User: What surface does this nanobody cover on its target, a 4-fold beta flower domain-containing protein from Hyphomicrobiales?

Reply: It covers a patch made mostly of loops, including the end of the chain, with a little strand. All structures and outcomes here come from computational prediction, and real binding may differ.

User: These are the sequences, each numbered sequentially rather than by an antibody scheme.

Target: MEPLYDRQGRVRAWLQEEHGRIISLQGCHLASIEGHSVYDRFGQHIGWWKNGHMRNSRGAVVVWAADAFGLGVIRPPLLPPPAEPTAPHVAATWQTRSTPPAHPARSASWAVEFPF

Starting nanobody: QVQLQESGGGLVQAGGSLRLSCAASGRTSSLSLVGWFRQAPGTEREFVAAIYVSSGSTYYADSVKGRFTISIDKAKNTVYLQMNSLKPEDTAVYYCAAISDDYSGNSYLYWGQGTQVTVSS

Would tyrosine in place of the binder's Leu33 count as affinity-maturing?

Reply: No, predicted affinity erodes sharply. In CDR1, Leu33 rests against the target's Arg41 and Phe42. With tyrosine, no reliable complex emerges, suggesting that the ring is too large for this spot.

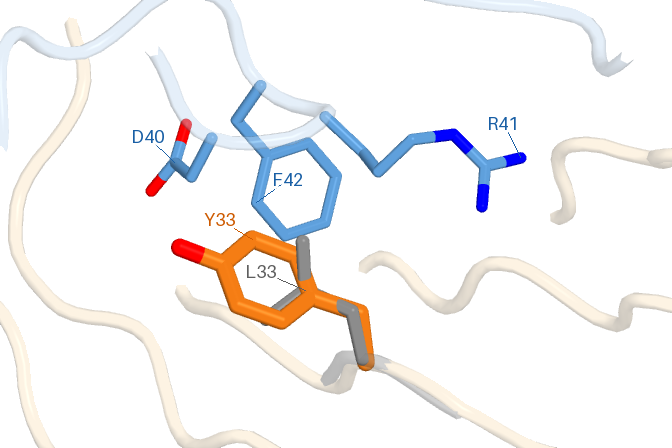
Tyrosine in place of Leu33, overlaid on the earlier pose near Asp40, Arg41 and Phe42, with the old side chain gray, the new orange and target residues blue. Dashes in these pictures mark polar contacts in a single prediction; the text goes by what most predictions agree on, which may be fewer bonds.

User: Is binding lost with phenylalanine in place of Tyr59 in CDR2, plus threonine in place of Gly105 in CDR3?

Reply: Yes, predicted binding declines steeply. Phe59 still meets the target's Ile46 and Pro115 but lacks the hydroxyl that bonded to Pro115's backbone. Thr105 keeps a backbone bond to the target's His89 and adds Val90. Neither mutation can be blamed individually.

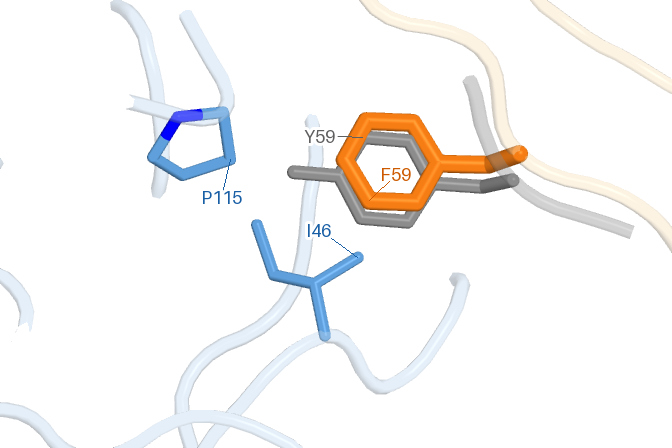
Phenylalanine in place of Tyr59, with the target's Ile46 and Pro115.

User: Is the variant with phenylalanine in place of Gly35 a weaker or stronger partner?

Reply: Much weaker, the prediction suggests. This CDR1 glycine only grazes the target's Phe42. With a ring there, the model finds no dependable arrangement, probably for lack of room.

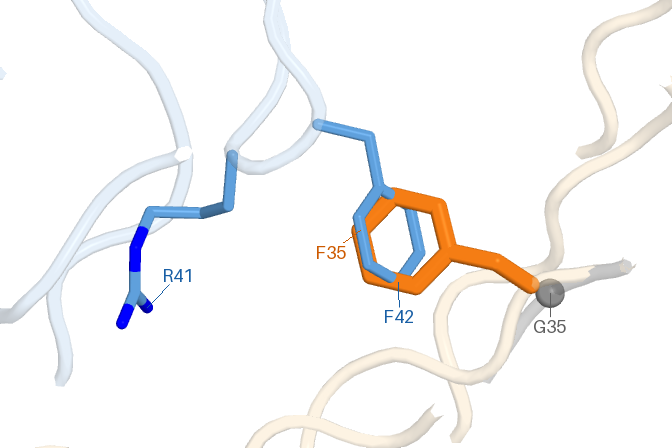
Phenylalanine in place of Gly35, overlaid on the earlier pose near the target's Arg41 and Phe42.

User: Describe the change in predicted affinity with alanine in place of Ser104.

Reply: Predicted affinity falls a long way. This CDR3 serine only brushes the target's His89. Alanine makes no lasting contact, and neighboring Tyr103 leaves the target's Cys28. The hydroxyl may support the loop's shape, as such small contact changes hardly explain the drop.

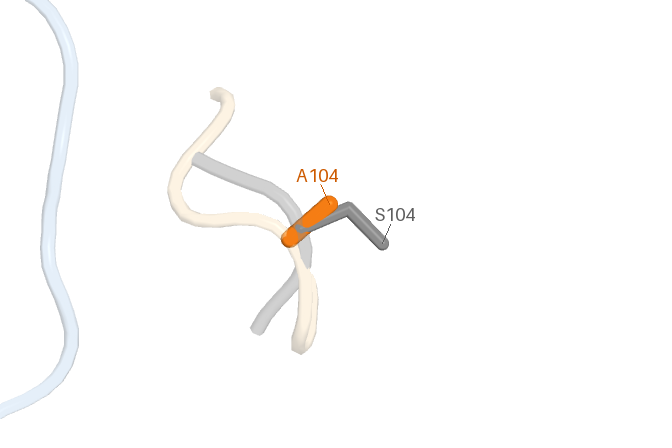
Alanine in place of Ser104, with the old binder overlaid on the new pose and no target residue near enough to draw.

User: Would valine in place of Tyr52 mature affinity?

Reply: No, it is expected to erode it badly. In CDR2, Tyr52 lies against the target's Asp40 and Phe116 and hydrogen-bonds to the backbone of Leu30. The valine variant has no trustworthy pose, perhaps because its short side chain cannot reach the target.

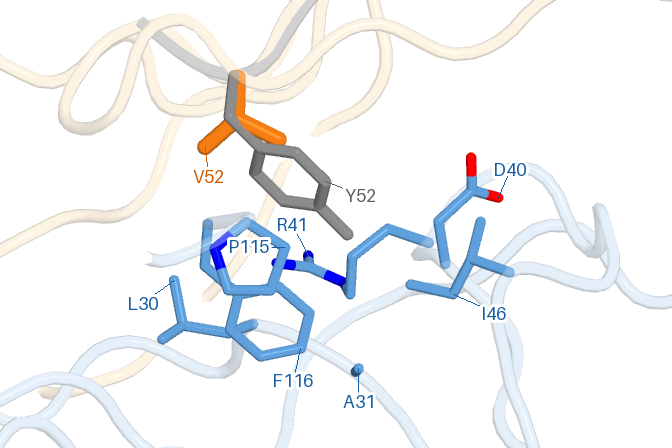
Valine in place of Tyr52, overlaid on the earlier pose near target residues including Leu30, Asp40 and Phe116.

User: Is binding lost with asparagine in place of Tyr59?

Reply: No, binding is predicted to improve, making this the current lead. Asparagine gives up tyrosine's bond to the target's Pro115 and only skims Asp40, Gln44 and Ile46. The binder's Ser57 now leans on the target's Phe116. A smaller polar residue may let CDR2 settle more comfortably, though the contacts alone show no clear advantage.

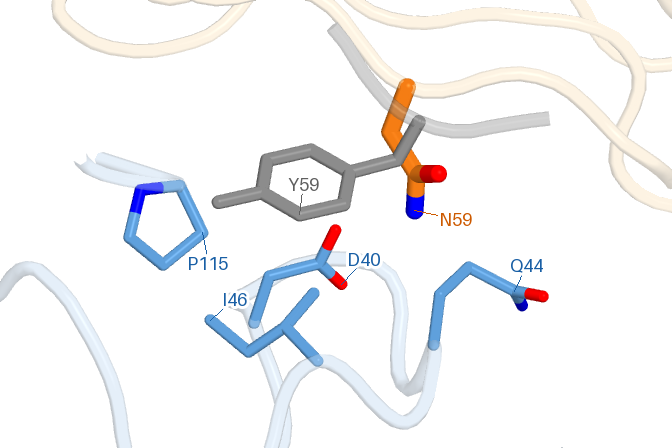
Asparagine in place of Tyr59, with the target's Asp40, Gln44, Ile46 and Pro115.

User: Do phenylalanine in place of Asn59 and phenylalanine in place of Ala98 make a weaker or stronger partner?

Reply: Far weaker, by prediction. Phe59 restores contact with the target's Ile46, but the binder's Ser57 loses its hold on Phe114 and Phe116. In CDR3, Ala98 grazed the target's Phe42, while Phe98 finds no consistent partner. Either mutation could be responsible.

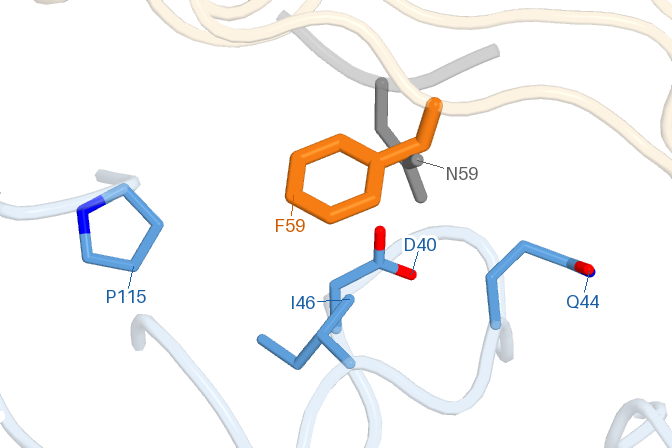
Phenylalanine in place of Asn59, with the target's Asp40, Gln44, Ile46 and Pro115.

User: What happens to predicted affinity with asparagine in place of Ser55?

Reply: It falls heavily. Both side chains at this CDR2 position hydrogen-bond to the backbone of the target's Phe116, so the contacts leave the result unexplained.

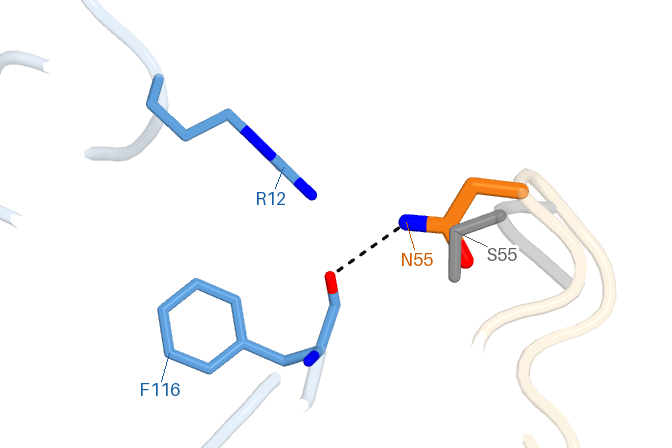
Asparagine in place of Ser55, with the target's Arg12 and Phe116.

User: Would phenylalanine in place of Ser57, with glycine in place of Ser107, be affinity-maturing?

Reply: Yes, modelled affinity matures, and both join Asn59 in the current lead. In CDR2, Phe57 trades serine's hydrogen bonds for broad contact with the target's Glu113, Phe114 and Pro115. In CDR3, Gly107 gives up serine's bond to the target's Arg41 but pairs backbone to backbone with Val90 and Ala92.

The binder's Ser32 now bonds to Arg41 and its Asn106 to the backbone of His89 and Val90, while its Tyr52 leaves Leu30. The ring may suit the hydrophobic chain end and glycine may allow a closer approach, but the credit cannot be divided.

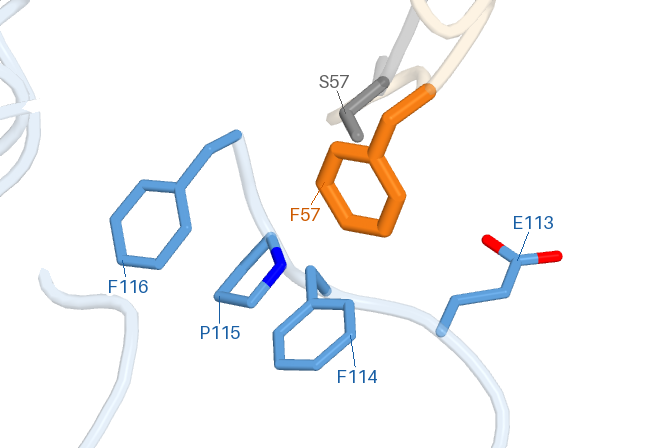
Phenylalanine in place of Ser57, with the target's Glu113, Phe114, Pro115 and Phe116.

User: Is binding lost with leucine in place of Tyr52?

Reply: No, the model expects a gain, and Leu52 enters the current lead. Tyrosine's contact had narrowed to the target's Phe116, whereas leucine meets both Pro115 and Phe116. The binder's Leu33 regains Arg41, though its Ser55 loses the bond to Phe116. Leucine reaches farther than valine, which may explain their different results, but valine was tried before the neighboring mutations.

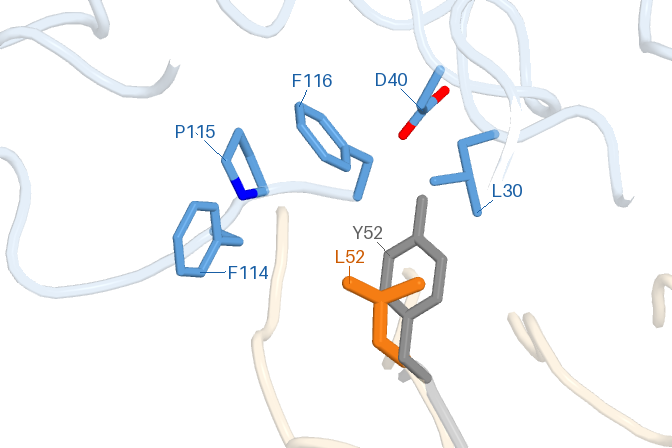
Leucine in place of Tyr52, with target residues including Pro115 and Phe116.

User: Does tyrosine in place of Ile99 give a weaker or stronger partner?

Reply: Much weaker, it appears from the model. This CDR3 isoleucine sits against the target's Arg41 and Phe42. Tyrosine keeps both and adds backbone bonds to Arg41 and Ala92, but the binder's Asn106 comes away from His89 and Val90. The larger ring may push the loop out of position.

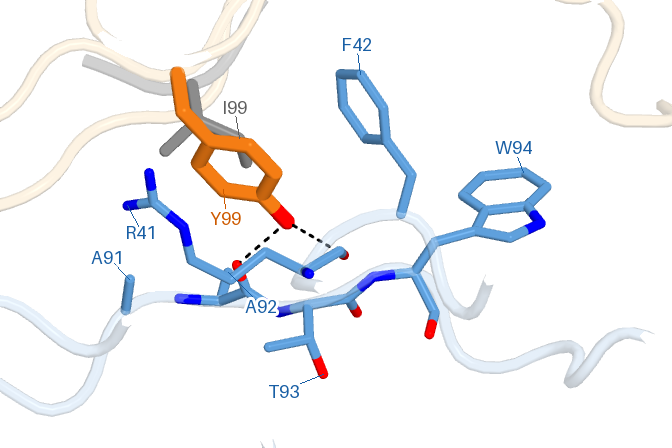
Tyrosine in place of Ile99, with target residues including Arg41, Phe42 and Ala92.

User: Describe the predicted effect of tryptophan in place of Ser32, together with phenylalanine in place of Leu109.

Reply: Predicted affinity falls. In CDR1, Trp32 swaps serine's hydrogen bond to the target's Arg41 for contact with Leu30, Arg41 and Phe116. In CDR3, Phe109 presses on the target's Arg41, Phe42 and Trp94, where leucine was marginal. However, the binder's Asp101 loses its salt bridge to Arg41. Together, the rings may cost more in polar contacts than they add in packing.

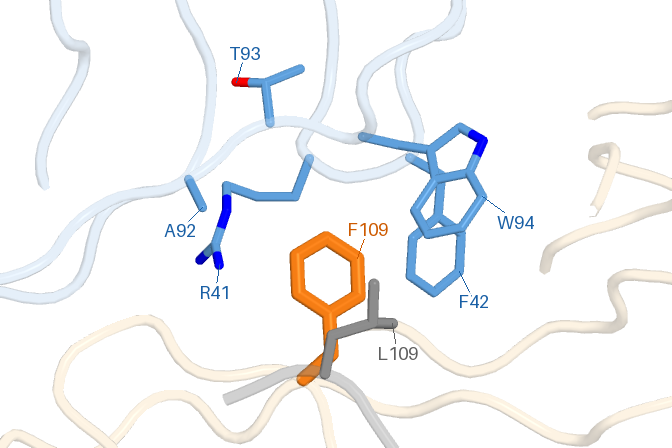
Phenylalanine in place of Leu109, with target residues including Arg41, Phe42 and Trp94.

User: Would proline in place of Ser32 count as affinity-maturing?

Reply: No, computed affinity erodes severely. Proline has no hydroxyl to bond to the target's Arg41, and the binder's Asn106 and Tyr108 no longer rest on Val90. Both replacements of Ser32 remove that bond, suggesting it matters, though proline may also distort CDR1.

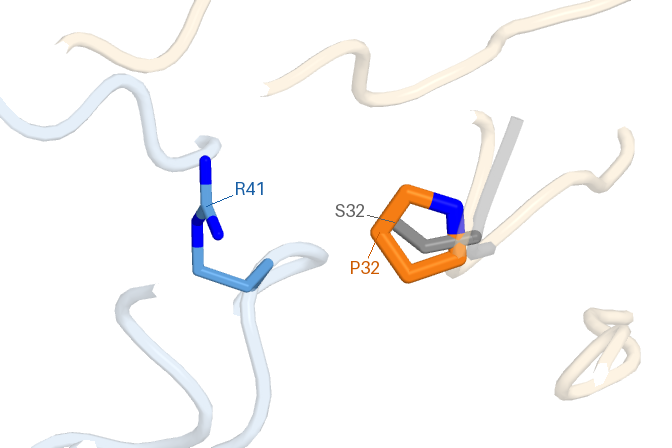
Proline in place of Ser32, with the target's Arg41.

User: Is binding lost with alanine in place of Gly35?

Reply: Yes, a large decline is predicted. The added methyl reaches the target's Phe42, but the binder's Ala50 loses Phe42, its Leu33 loses Arg41, and its Gly107 loses the bond to Ala92. Even a methyl seems to crowd this space.

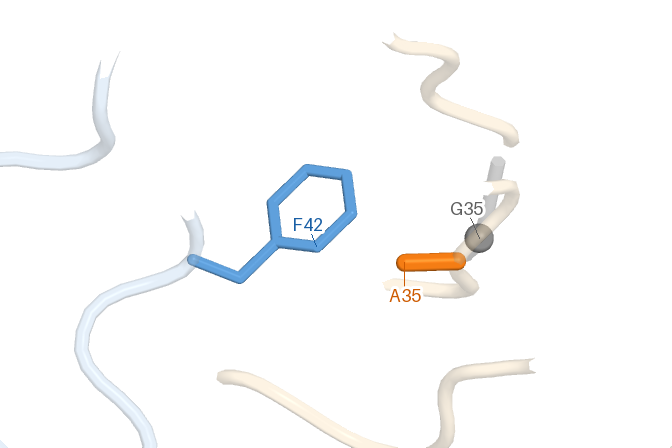
Alanine in place of Gly35, with the target's Phe42.

User: Do proline in place of Gly35 and threonine in place of Ile99 make a weaker or stronger partner?

Reply: Far weaker in the prediction, with no credible pose. Proline fills the space glycine left beside the target's Phe42, and threonine offers Arg41 and Phe42 less hydrophobic surface than isoleucine. Either could be the cause.

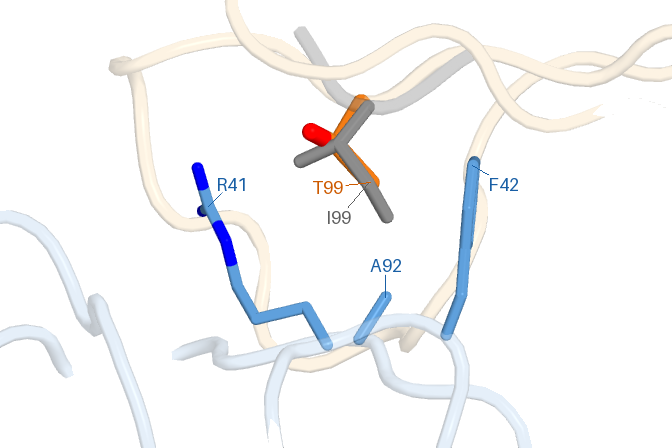
Threonine in place of Ile99, overlaid on the earlier pose near the target's Arg41, Phe42 and Ala92.

User: How does predicted affinity change with arginine in place of Ala50 and isoleucine in place of Asp101?

Reply: It falls sharply. In CDR2, Arg50 keeps alanine's contact with the target's Phe42, adding a salt bridge to Asp40 and a bond to Pro115's backbone. In CDR3, Ile101 still meets the target's Cys28 but cannot form aspartate's salt bridge to Arg41. The binder's Gly107 also loses Ala92. The new charge pair apparently fails to compensate, though the mutations' separate effects are unknown.

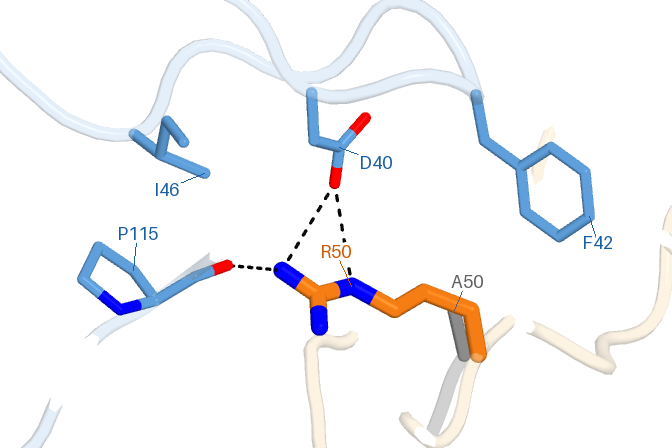
Arginine in place of Ala50, with the target's Asp40, Phe42, Ile46 and Pro115.

User: Which design comes out best overall?

Reply: The one carrying Leu52, Phe57, Asn59 and Gly107. It is predicted to bind far better than the starting nanobody, with a confidently modelled interface.

Final nanobody: QVQLQESGGGLVQAGGSLRLSCAASGRTSSLSLVGWFRQAPGTEREFVAAILVSSGFTNYADSVKGRFTISIDKAKNTVYLQMNSLKPEDTAVYYCAAISDDYSGNGYLYWGQGTQVTVSS

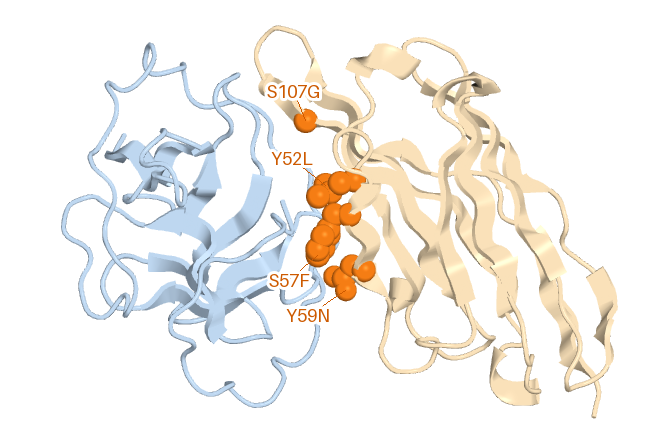
The final complex, with the target pale blue, the binder pale orange and side chains that differ from the start as orange spheres.

User: What does this target want from a binder?

Reply: The predictions favor a close hydrophobic fit around the target's Phe42, supplied by the binder's Leu33, Ala50, Ala97 and Ile99 and framework Phe37 and Phe47, with Gly35 leaving room. Framework Phe37, Arg45 and Trp111 cover the target's Trp94. The target's Arg41 appears to want polar partners, here Ser32 and Asp101.

At the target's chain end, the favored design has hydrophobic Leu52 and Phe57, retains Ser55, and carries the smaller, polar Asn59 nearby. Along the target's His89 to Ala92, it bonds to backbone through Asn106 and Gly107, and it keeps the nearby Ser104.

The predictions argue against any side chain at binder position 35, larger rings at 33 or 99, and giving up the polar bonds to Arg41. Added contacts tend not to pay when they displace existing ones.